# Designing a minibinder for a Sphingomonas DUF1877 family protein

The target is a DUF1877 family protein from Sphingomonas.

Target sequence: MGMVWVVRAASDDDVVSLRADPESIYDFVNPEDLSPDYQILDLDKQWHAVHFLLTGSAGPVDSPLSFILGTYEEVGPDHGYGPAWFIPSEAIRAFHSALAKHSDEEWARRYDASTAVAEQVYLAETLADEGEEALTFLQSDIARLRSFVRKVVEAGKHAFALIT

Starting binder sequence: NRRLRRRLNEYKQAYLDGKLDAIGYYREAIAITEQFRDAAAEAGEELAAEVEYYELQIKRFRKLLAKAQ

Predicted structure:
């Protein structure tokens, strides 16, 4: 069992519809019948390690880089790991701009598995056991996150995220 | 199991990114889920509920694969 973080881009019309029927948000973000058109990013169980790599902290920080652990409006019912979070387009733009200031090589220099374990980052001991392979996958996760937010900003959309 | 789970997520994300078509994704998802099911089955009755869960997921992926073809 574990906690998976998933996010889906939401147009203005999607937001109106989902707020009118908040019980549908879970299936919106986590549909059984997937499509590339849905603009979904699934960080699996690596979300906390990604947050740590981006911010240097296991907890939320006062920075746009704290995107995964940002302070967002909770919408709809608790689906087991809490409700969904509404991420407004402004937060996505701020994160996109902040990411643009950093190279992918910077994440490799920041990576410190023993500090991640000491700060109780989710599954940090597993990542430490994997060594350099874990870093390679975290860099890939950040590159995918960068691409996702760029496309969402270009489309002028919001997003809903949840843990499942 | 960690490497199999990671591979399954990589295929899923490749499909979501448009780098892998639906047929390719569902074939790999079936193959990986069969490996999860077979590993659980080796534990016998202890993991019978997990075996049933994986068999349901394989059935769902096969329906989606057939739909994509």
């Amino acid at each position: 069992m574990g906690m998976v973080w998933v996010v889906r881009a939401a147009s203005d019309d999607d937001v109106v519809s989902l707020r009118a029927d908040p019980e549908s948000i879970y299936d919106f973000v986590n549909p059984e019948d997937l499509s590339p058109d849905y603009q979904i990013l699934d960080l699996d169980k690596q979300w906390h390690a990604v947050h740590f790599l981006l911010t240097g902290s296991a907890g939320p920080v006062d920075s746009p880089l704290s995107f995964i652990l940002g302070t967002y409006e909770e919408v709809g019912p608790d689906h087991g790991y809490g409700p969904a979070w509404f991420i407004p387009s402004e937060a996505i733009r701020a994160f996109h701009s902040a990411l643009a200031k950093h190279s992918d090589e910077e994440w490799a220099r920041r990576y410190d598995a023993s500090t991640a374990v000491a700060e109780q980052v989710y599954l940090a001991e597993t990542l430490a056991d994997e060594g350099e392979e874990a870093l390679t996958f975290l860099q890939s996760d950040i590159a995918r996150l960068r691409s996702f937010v760029r496309k969402v900003v270009e489309a002028g959309k919001h997003a809903f995220a949840l843990i499942t | 199991n960690r490497r199999l789970r990671r591979r399954l997520n990589e295929y899923k994300q490749a499909y979501l990114d448009g780098k892998l078509d639906a047929i390719g994704y569902y074939r790999e998802a079936i193959a990986i889920t069969e490996q999860f099911r077979d590993a659980a089955a080796e534990a016998g009755e202890e993991l019978a509920a997990e075996v049933e869960y994986y068999e349901l997921q394989i059935k769902r992926f096969r329906k989606l694969l057939a739909k994509a073809q």

All structures here are computed, and every statement about binding is a prediction drawn from a modeled interface, not a measurement.

## Trial 1: Glu10 to Asp

Mutating Glu10 to Asp in the binder's first helix improves predicted binding. The starting design cannot be placed on the target with confidence, whereas the variant docks with Asp10 in a salt bridge to the target's Arg144. Both residues are acidic, but Asp is one methylene shorter and may hold its carboxylate at a better distance from the arginine. This variant becomes the parent, the design on which the next mutation is made and against which it is judged.

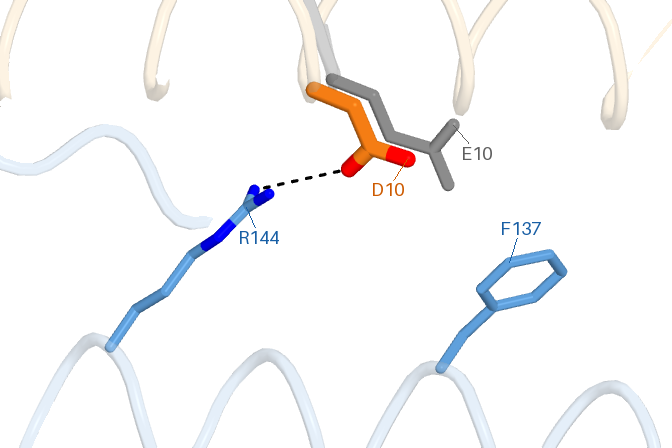
Glu10 to Asp near the target's Phe137 and Arg144, with the old side chain in gray, the new one in orange and target residues in blue. Each close-up shows one of several predicted models, with close polar atoms joined by dashes; only those that persist from model to model count as bonds in the text.

## Trial 2: Gly18 to Arg

With Gly18 to Arg, in the loop after the binder's first helix, predicted binding is improved. Glycine has no side chain and only grazes the target's Pro36. Arginine rests against that proline and forms a salt bridge with the neighboring Asp37. Its long stem and charged tip appear to suit a target loop that offers a nonpolar ring beside an acid. Arg18 is carried forward.

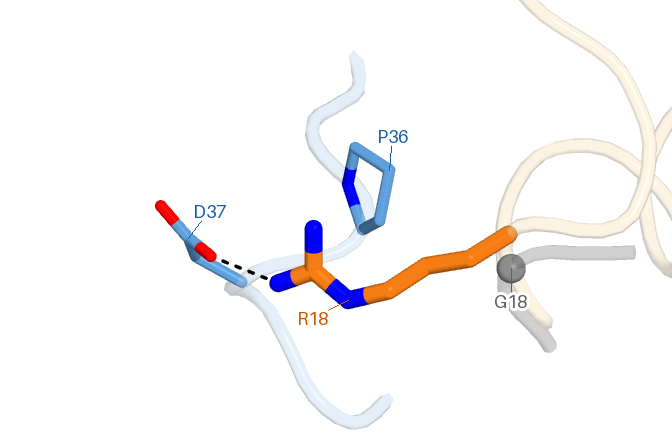
Gly18 to Arg, shown with the target's Pro36 and Asp37.

## Trial 3: Arg5 to Tyr

Arg5 to Tyr, in the first helix, greatly reduces predicted binding. The binder's Arg5 lies against the target's Asp44 and Lys45 and forms a salt bridge with Asp44, while tyrosine hardly reaches that aspartate. The mutation removes a positive charge from beside Lys45, but any relief is probably outweighed by the lost ion pair and packing. The parent keeps Arg5.

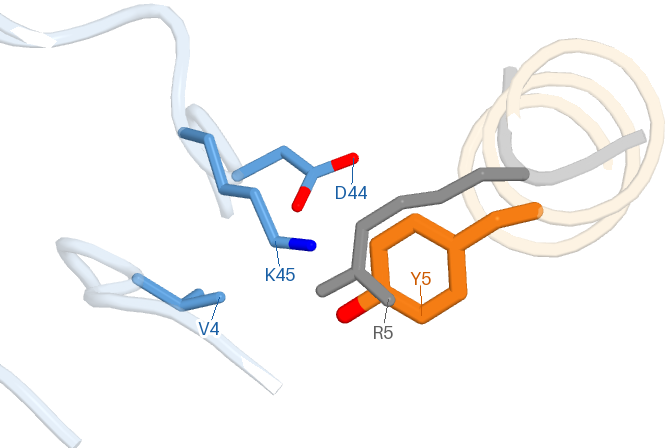
Arg5 to Tyr, shown with the target's Val4, Asp44 and Lys45.

## Trial 4: Arg6 to Phe

Predicted binding is reduced when the next residue of the helix, Arg6, changes to Phe. Arginine packs against the target's Phe137, hydrogen bonds to Ser140 and pairs with Asp141, although it sits near the like charge of Arg144. Phenylalanine retains only the contact with Phe137. An aromatic partner for that ring apparently cannot make up for the polar interactions, and Arg6 stays.

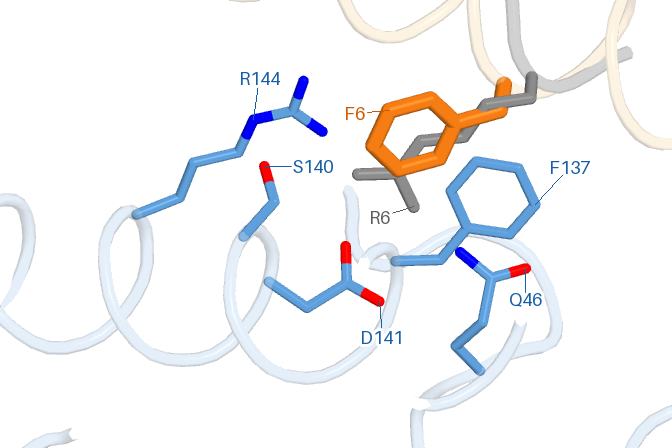
Arg6 to Phe, shown with the target's Gln46, Phe137, Ser140, Asp141 and Arg144.

## Trial 5: Arg60 to Lys

In the binder's third helix, Arg60 to Lys improves predicted binding. Arginine lies against the target's Glu32 and hydrogen bonds to its backbone. Lysine keeps the packing and the positive charge but gives up the hydrogen bond, so the contacts do not explain the gain. Lys60 joins Asp10 and Arg18 in the parent.

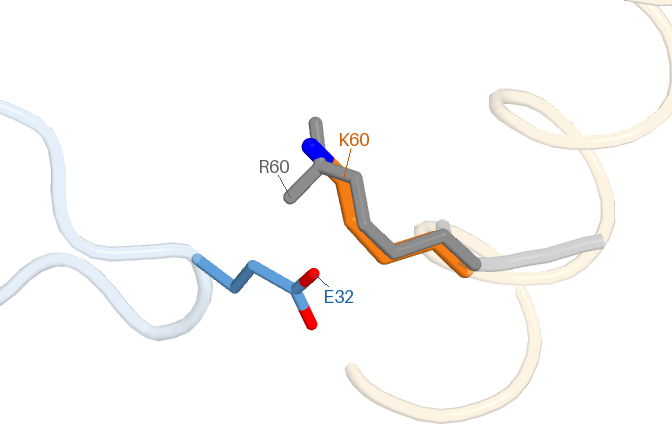
Arg60 to Lys, shown with the target's Glu32.

## Trial 6: Arg18 to Gln

Changing the binder's loop residue Arg18 to Gln sharply reduces predicted binding. Glutamine still rests on the target's Pro36 but, being neutral, cannot form the salt bridge with Asp37. Elsewhere, the binder's Lys60 loses its contact with the target's Glu32. Taken with trial 2, this suggests that covering the proline is not enough and that the charge matters. Arg18 is retained.

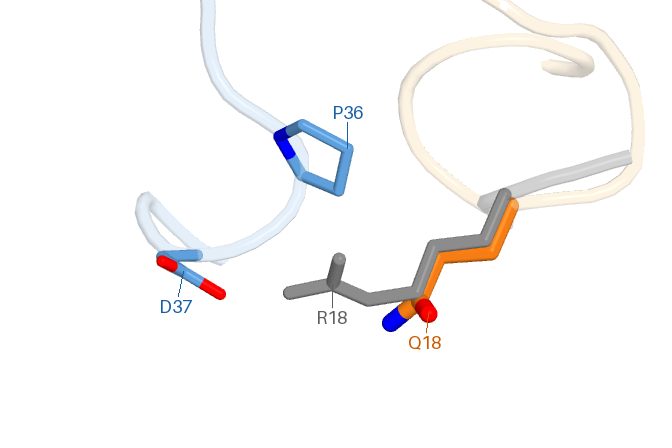
Arg18 to Gln, shown with the target's Pro36 and Asp37.

## Trial 7: Arg3 to His

Arg3 to His, near the start of the first helix, leaves predicted binding essentially unchanged. Arginine forms a salt bridge with the target's Glu133, and histidine instead hydrogen bonds to that glutamate and packs against it. The two ways of engaging the acid seem roughly equivalent, so not every salt bridge is irreplaceable. With nothing gained, the parent keeps Arg3.

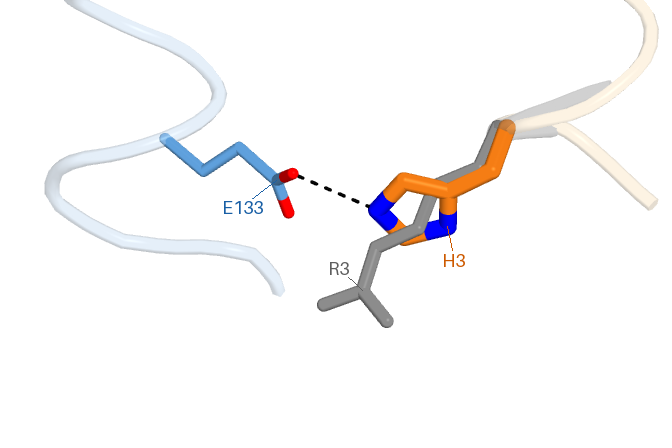
Arg3 to His, shown with the target's Glu133.

## Trial 8: Tyr25 to Glu

A large reduction in predicted binding follows Tyr25 to Glu in the binder's second helix. Tyrosine only brushes the target's Leu34, yet the variant has no reliable docked position. So slight a contact explains little. The ring may support the binder's own fold, or a new negative charge may be unwelcome near the acidic target loop around Leu34. The mutation is dropped.

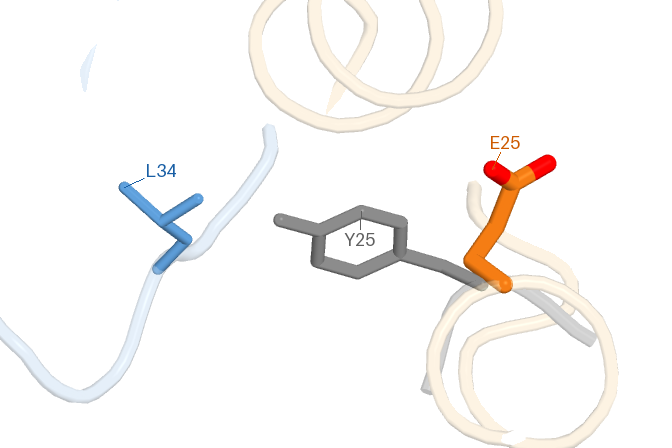
Tyr25 to Glu near the target's Leu34, with the variant laid onto the parent's pose.

## Trial 9: Asp10 to Glu

Returning the binder's Asp10 to Glu reduces predicted binding. The salt bridge with the target's Arg144 disappears, and the longer side chain makes only a glancing contact with Phe137. The binder's Asn9 picks up a hydrogen bond to Arg144, which apparently does not compensate. As in trial 1, side-chain length seems to matter even when the charge is the same. Asp10 stays.

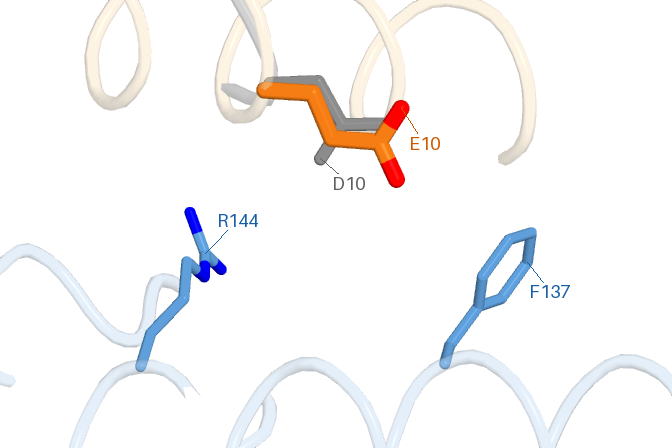
Asp10 to Glu, shown with the target's Phe137 and Arg144.

## Trial 10: Arg6 to Asn

Arg6 to Asn, in the first helix, strongly reduces predicted binding. In the current parent, arginine packs on the target's Phe137, hydrogen bonds to its backbone and forms a salt bridge with Asp141, still close to the positive Arg144. With asparagine, the binder can no longer be placed confidently. This short, neutral residue probably supplies neither the charge of arginine nor the packing surface that phenylalanine preserved in trial 4. The parent is kept.

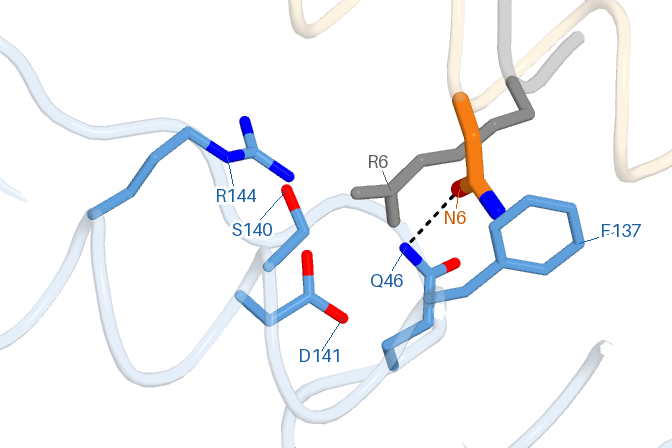
Arg6 to Asn, shown with the target's Gln46, Phe137, Ser140, Asp141 and Arg144.

## Trial 11: Gln13 to Arg

When Gln13 of the first helix becomes Arg, predicted binding is greatly reduced. Glutamine fits against the target's Leu41 and Arg144 and hydrogen bonds to the backbone of Asp42. The variant yields no dependable complex. A longer, positive side chain would plausibly crowd this site and repel Arg144, the partner of the binder's Asp10. The mutation is not kept.

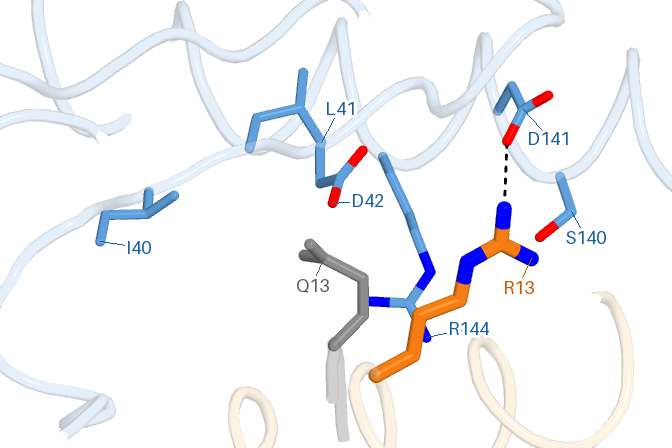
Gln13 to Arg, shown with the target's Ile40, Leu41, Asp42, Ser140, Asp141 and Arg144.

## Trial 12: Lys60 to Asn

Predicted binding is about the same after Lys60 to Asn in the third helix. Lysine lies against the target's Glu32, while the shorter asparagine scarcely meets it. Neither close packing nor a positive charge therefore seems essential at this position. Lys60 remains in the parent.

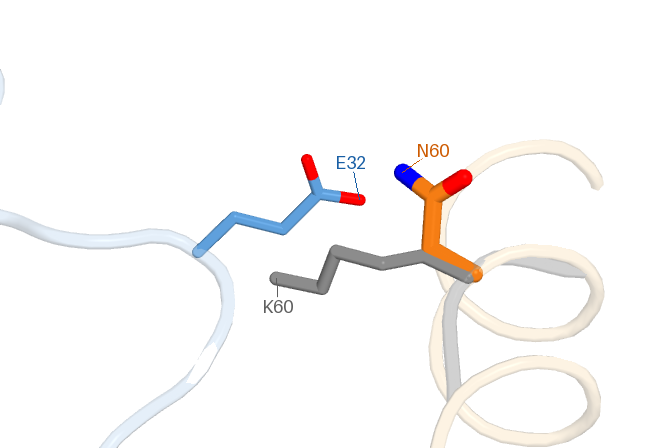
Lys60 to Asn, shown with the target's Glu32.

## Trial 13: Arg5 to Gln

Arg5 to Gln, in the first helix, reduces predicted binding. Glutamine packs against the target's Asp44 and hydrogen bonds to it, but loses both the salt bridge and the contact with Lys45. The setback is smaller than with tyrosine, which suggests an order of preference for facing Asp44: an ion pair, then a neutral hydrogen bond, then a passing touch. Arg5 is retained.

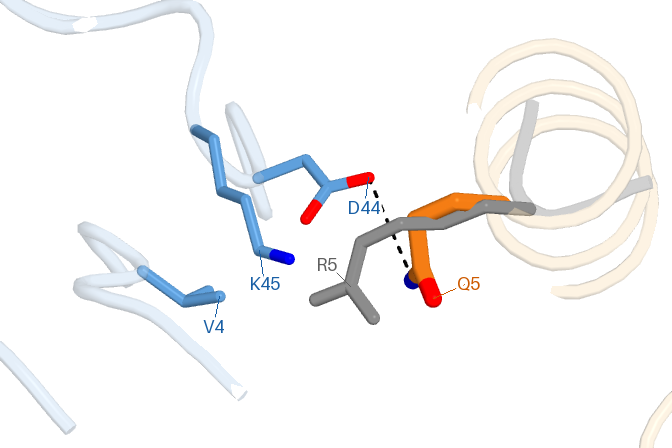
Arg5 to Gln, shown with the target's Val4, Asp44 and Lys45.

## Trial 14: Lys60 to Ile

Mutating Lys60 to Ile in the third helix causes a steep reduction in predicted binding. Lysine rests against the target's Glu32, but with isoleucine the binder's placement becomes uncertain. Since asparagine is tolerated, the missing charge alone is an unlikely cause. A branched, hydrophobic side chain may be a poor neighbor for this acidic loop. The parent keeps Lys60.

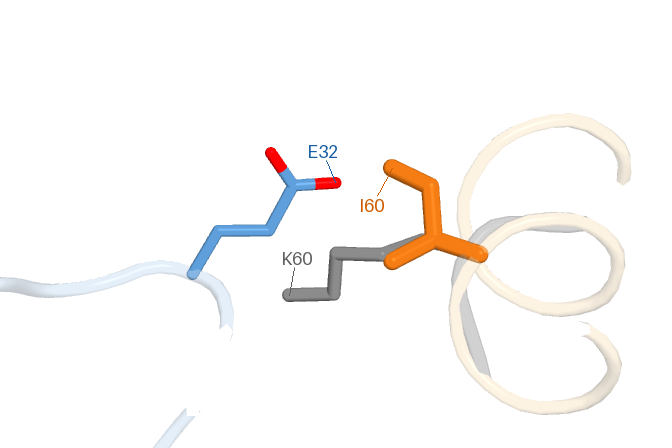
Lys60 to Ile, shown with the target's Glu32.

## Trial 15: Gln13 to His

Predicted binding is improved by Gln13 to His in the first helix. Histidine preserves the hydrogen bond to the backbone of the target's Asp42 and the contact with Arg144, and it now packs on Asp42 in place of Leu41. Its compact, largely neutral ring may fit between these oppositely charged residues better than glutamine does, without the repulsion expected from arginine. His13 is carried forward.

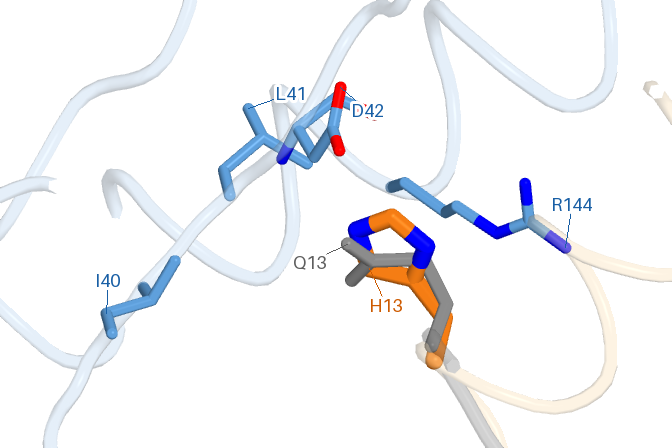
Gln13 to His, shown with the target's Ile40, Leu41, Asp42 and Arg144.

## Trial 16: Lys60 to Ile

Made on the parent that now carries His13, Lys60 to Ile again greatly reduces predicted binding. Lysine still contacts the target's Glu32, and the isoleucine variant again lacks a trustworthy pose. The gain at position 13 does not offset this mutation, which reinforces the inference that position 60 prefers a polar residue. Lys60 stays.

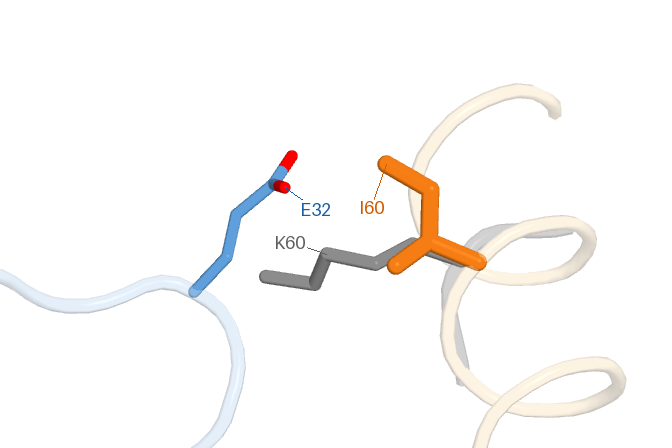
Lys60 to Ile near the target's Glu32, with the variant laid onto the parent's pose.

## Trial 17: Tyr26 to Met

Tyr26 to Met, in the second helix, markedly reduces predicted binding. Tyrosine only skims the target's Asp33 and Leu34, yet the methionine variant cannot be docked with confidence. These light contacts do not account for so large a loss. Like its neighbor Tyr25, the ring may help hold the binder's helices in position. Tyr26 is kept.

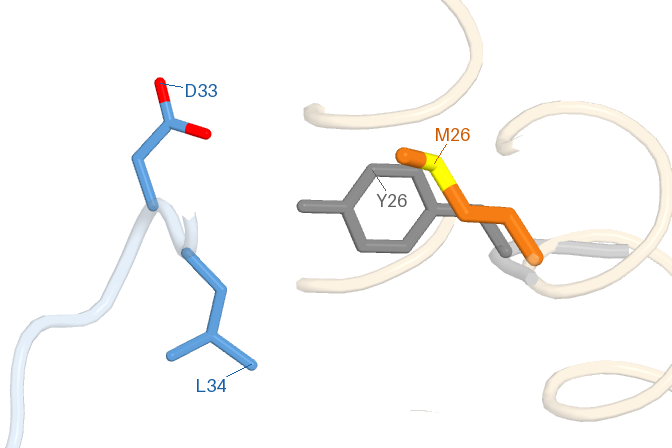
Tyr26 to Met near the target's Asp33 and Leu34, with the variant laid onto the parent's pose.

## Trial 18: Tyr15 to Ile

With Tyr15 to Ile, late in the first helix, predicted binding is severely reduced. Tyrosine lies along the target's Leu34, Ser35 and Pro36 and hydrogen bonds to the backbone of Leu34. The variant has no convincing bound arrangement. Isoleucine lacks both the broad ring and the hydroxyl, so it probably can neither cover nor anchor this loop. The parent keeps Tyr15.

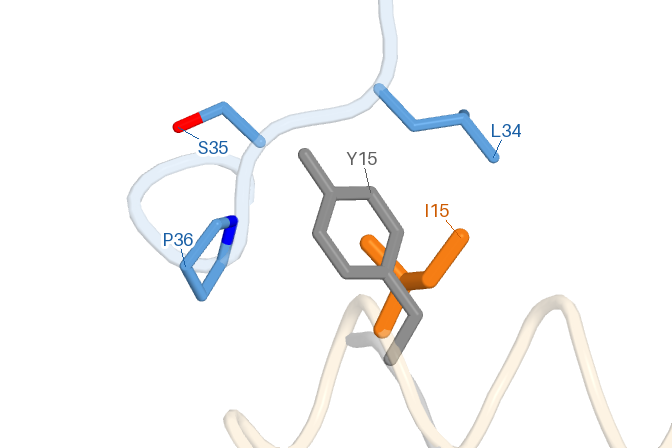
Tyr15 to Ile, shown with the target's Leu34, Ser35 and Pro36.

## The final design

The best design is the variant from trial 15, which combines Glu10 to Asp, Gln13 to His, Gly18 to Arg and Arg60 to Lys. Its predicted binding is far better than that of the starting design, and its interface is modeled with confidence.

Final binder sequence: NRRLRRRLNDYKHAYLDRKLDAIGYYREAIAITEQFRDAAAEAGEELAAEVEYYELQIKKFRKLLAKAQ

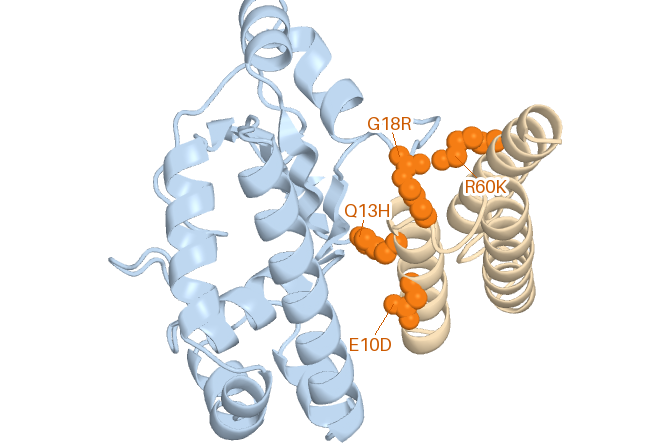
The final complex, with the target in pale blue, the binder in pale orange and the side chains that differ from the start as orange spheres.

## What this target wants from a binder

The predictions favor a first helix that presents positive side chains to the target's acids. The binder's Arg5 pairs with Asp44, and Arg3 with Glu133, where histidine serves about as well. Arg2 and Lys12 pair with the target's Glu130 and Asp42, though neither was varied. Position 6 prefers arginine to phenylalanine or asparagine, although in the final model it only packs against the target's Phe137.

Around the target's Arg144 the preference changes. The favored residues are a short acid, aspartate, at binder position 10 and a compact hydrogen-bonding ring, histidine, at position 13.

Along the target loop from Glu32 to Asp37, the predictions favor tyrosine at binder position 15 to cover Leu34 through Pro36, arginine at 18 to reach Asp37, and a polar residue such as lysine or asparagine at 60 beside Glu32. They also favor keeping the binder's Tyr25 and Tyr26, however lightly these touch the target.

The changes they disfavor are removing the charge at binder positions 5, 6 or 18, lengthening the acid at 10, placing arginine at 13, and putting isoleucine at 15 or 60.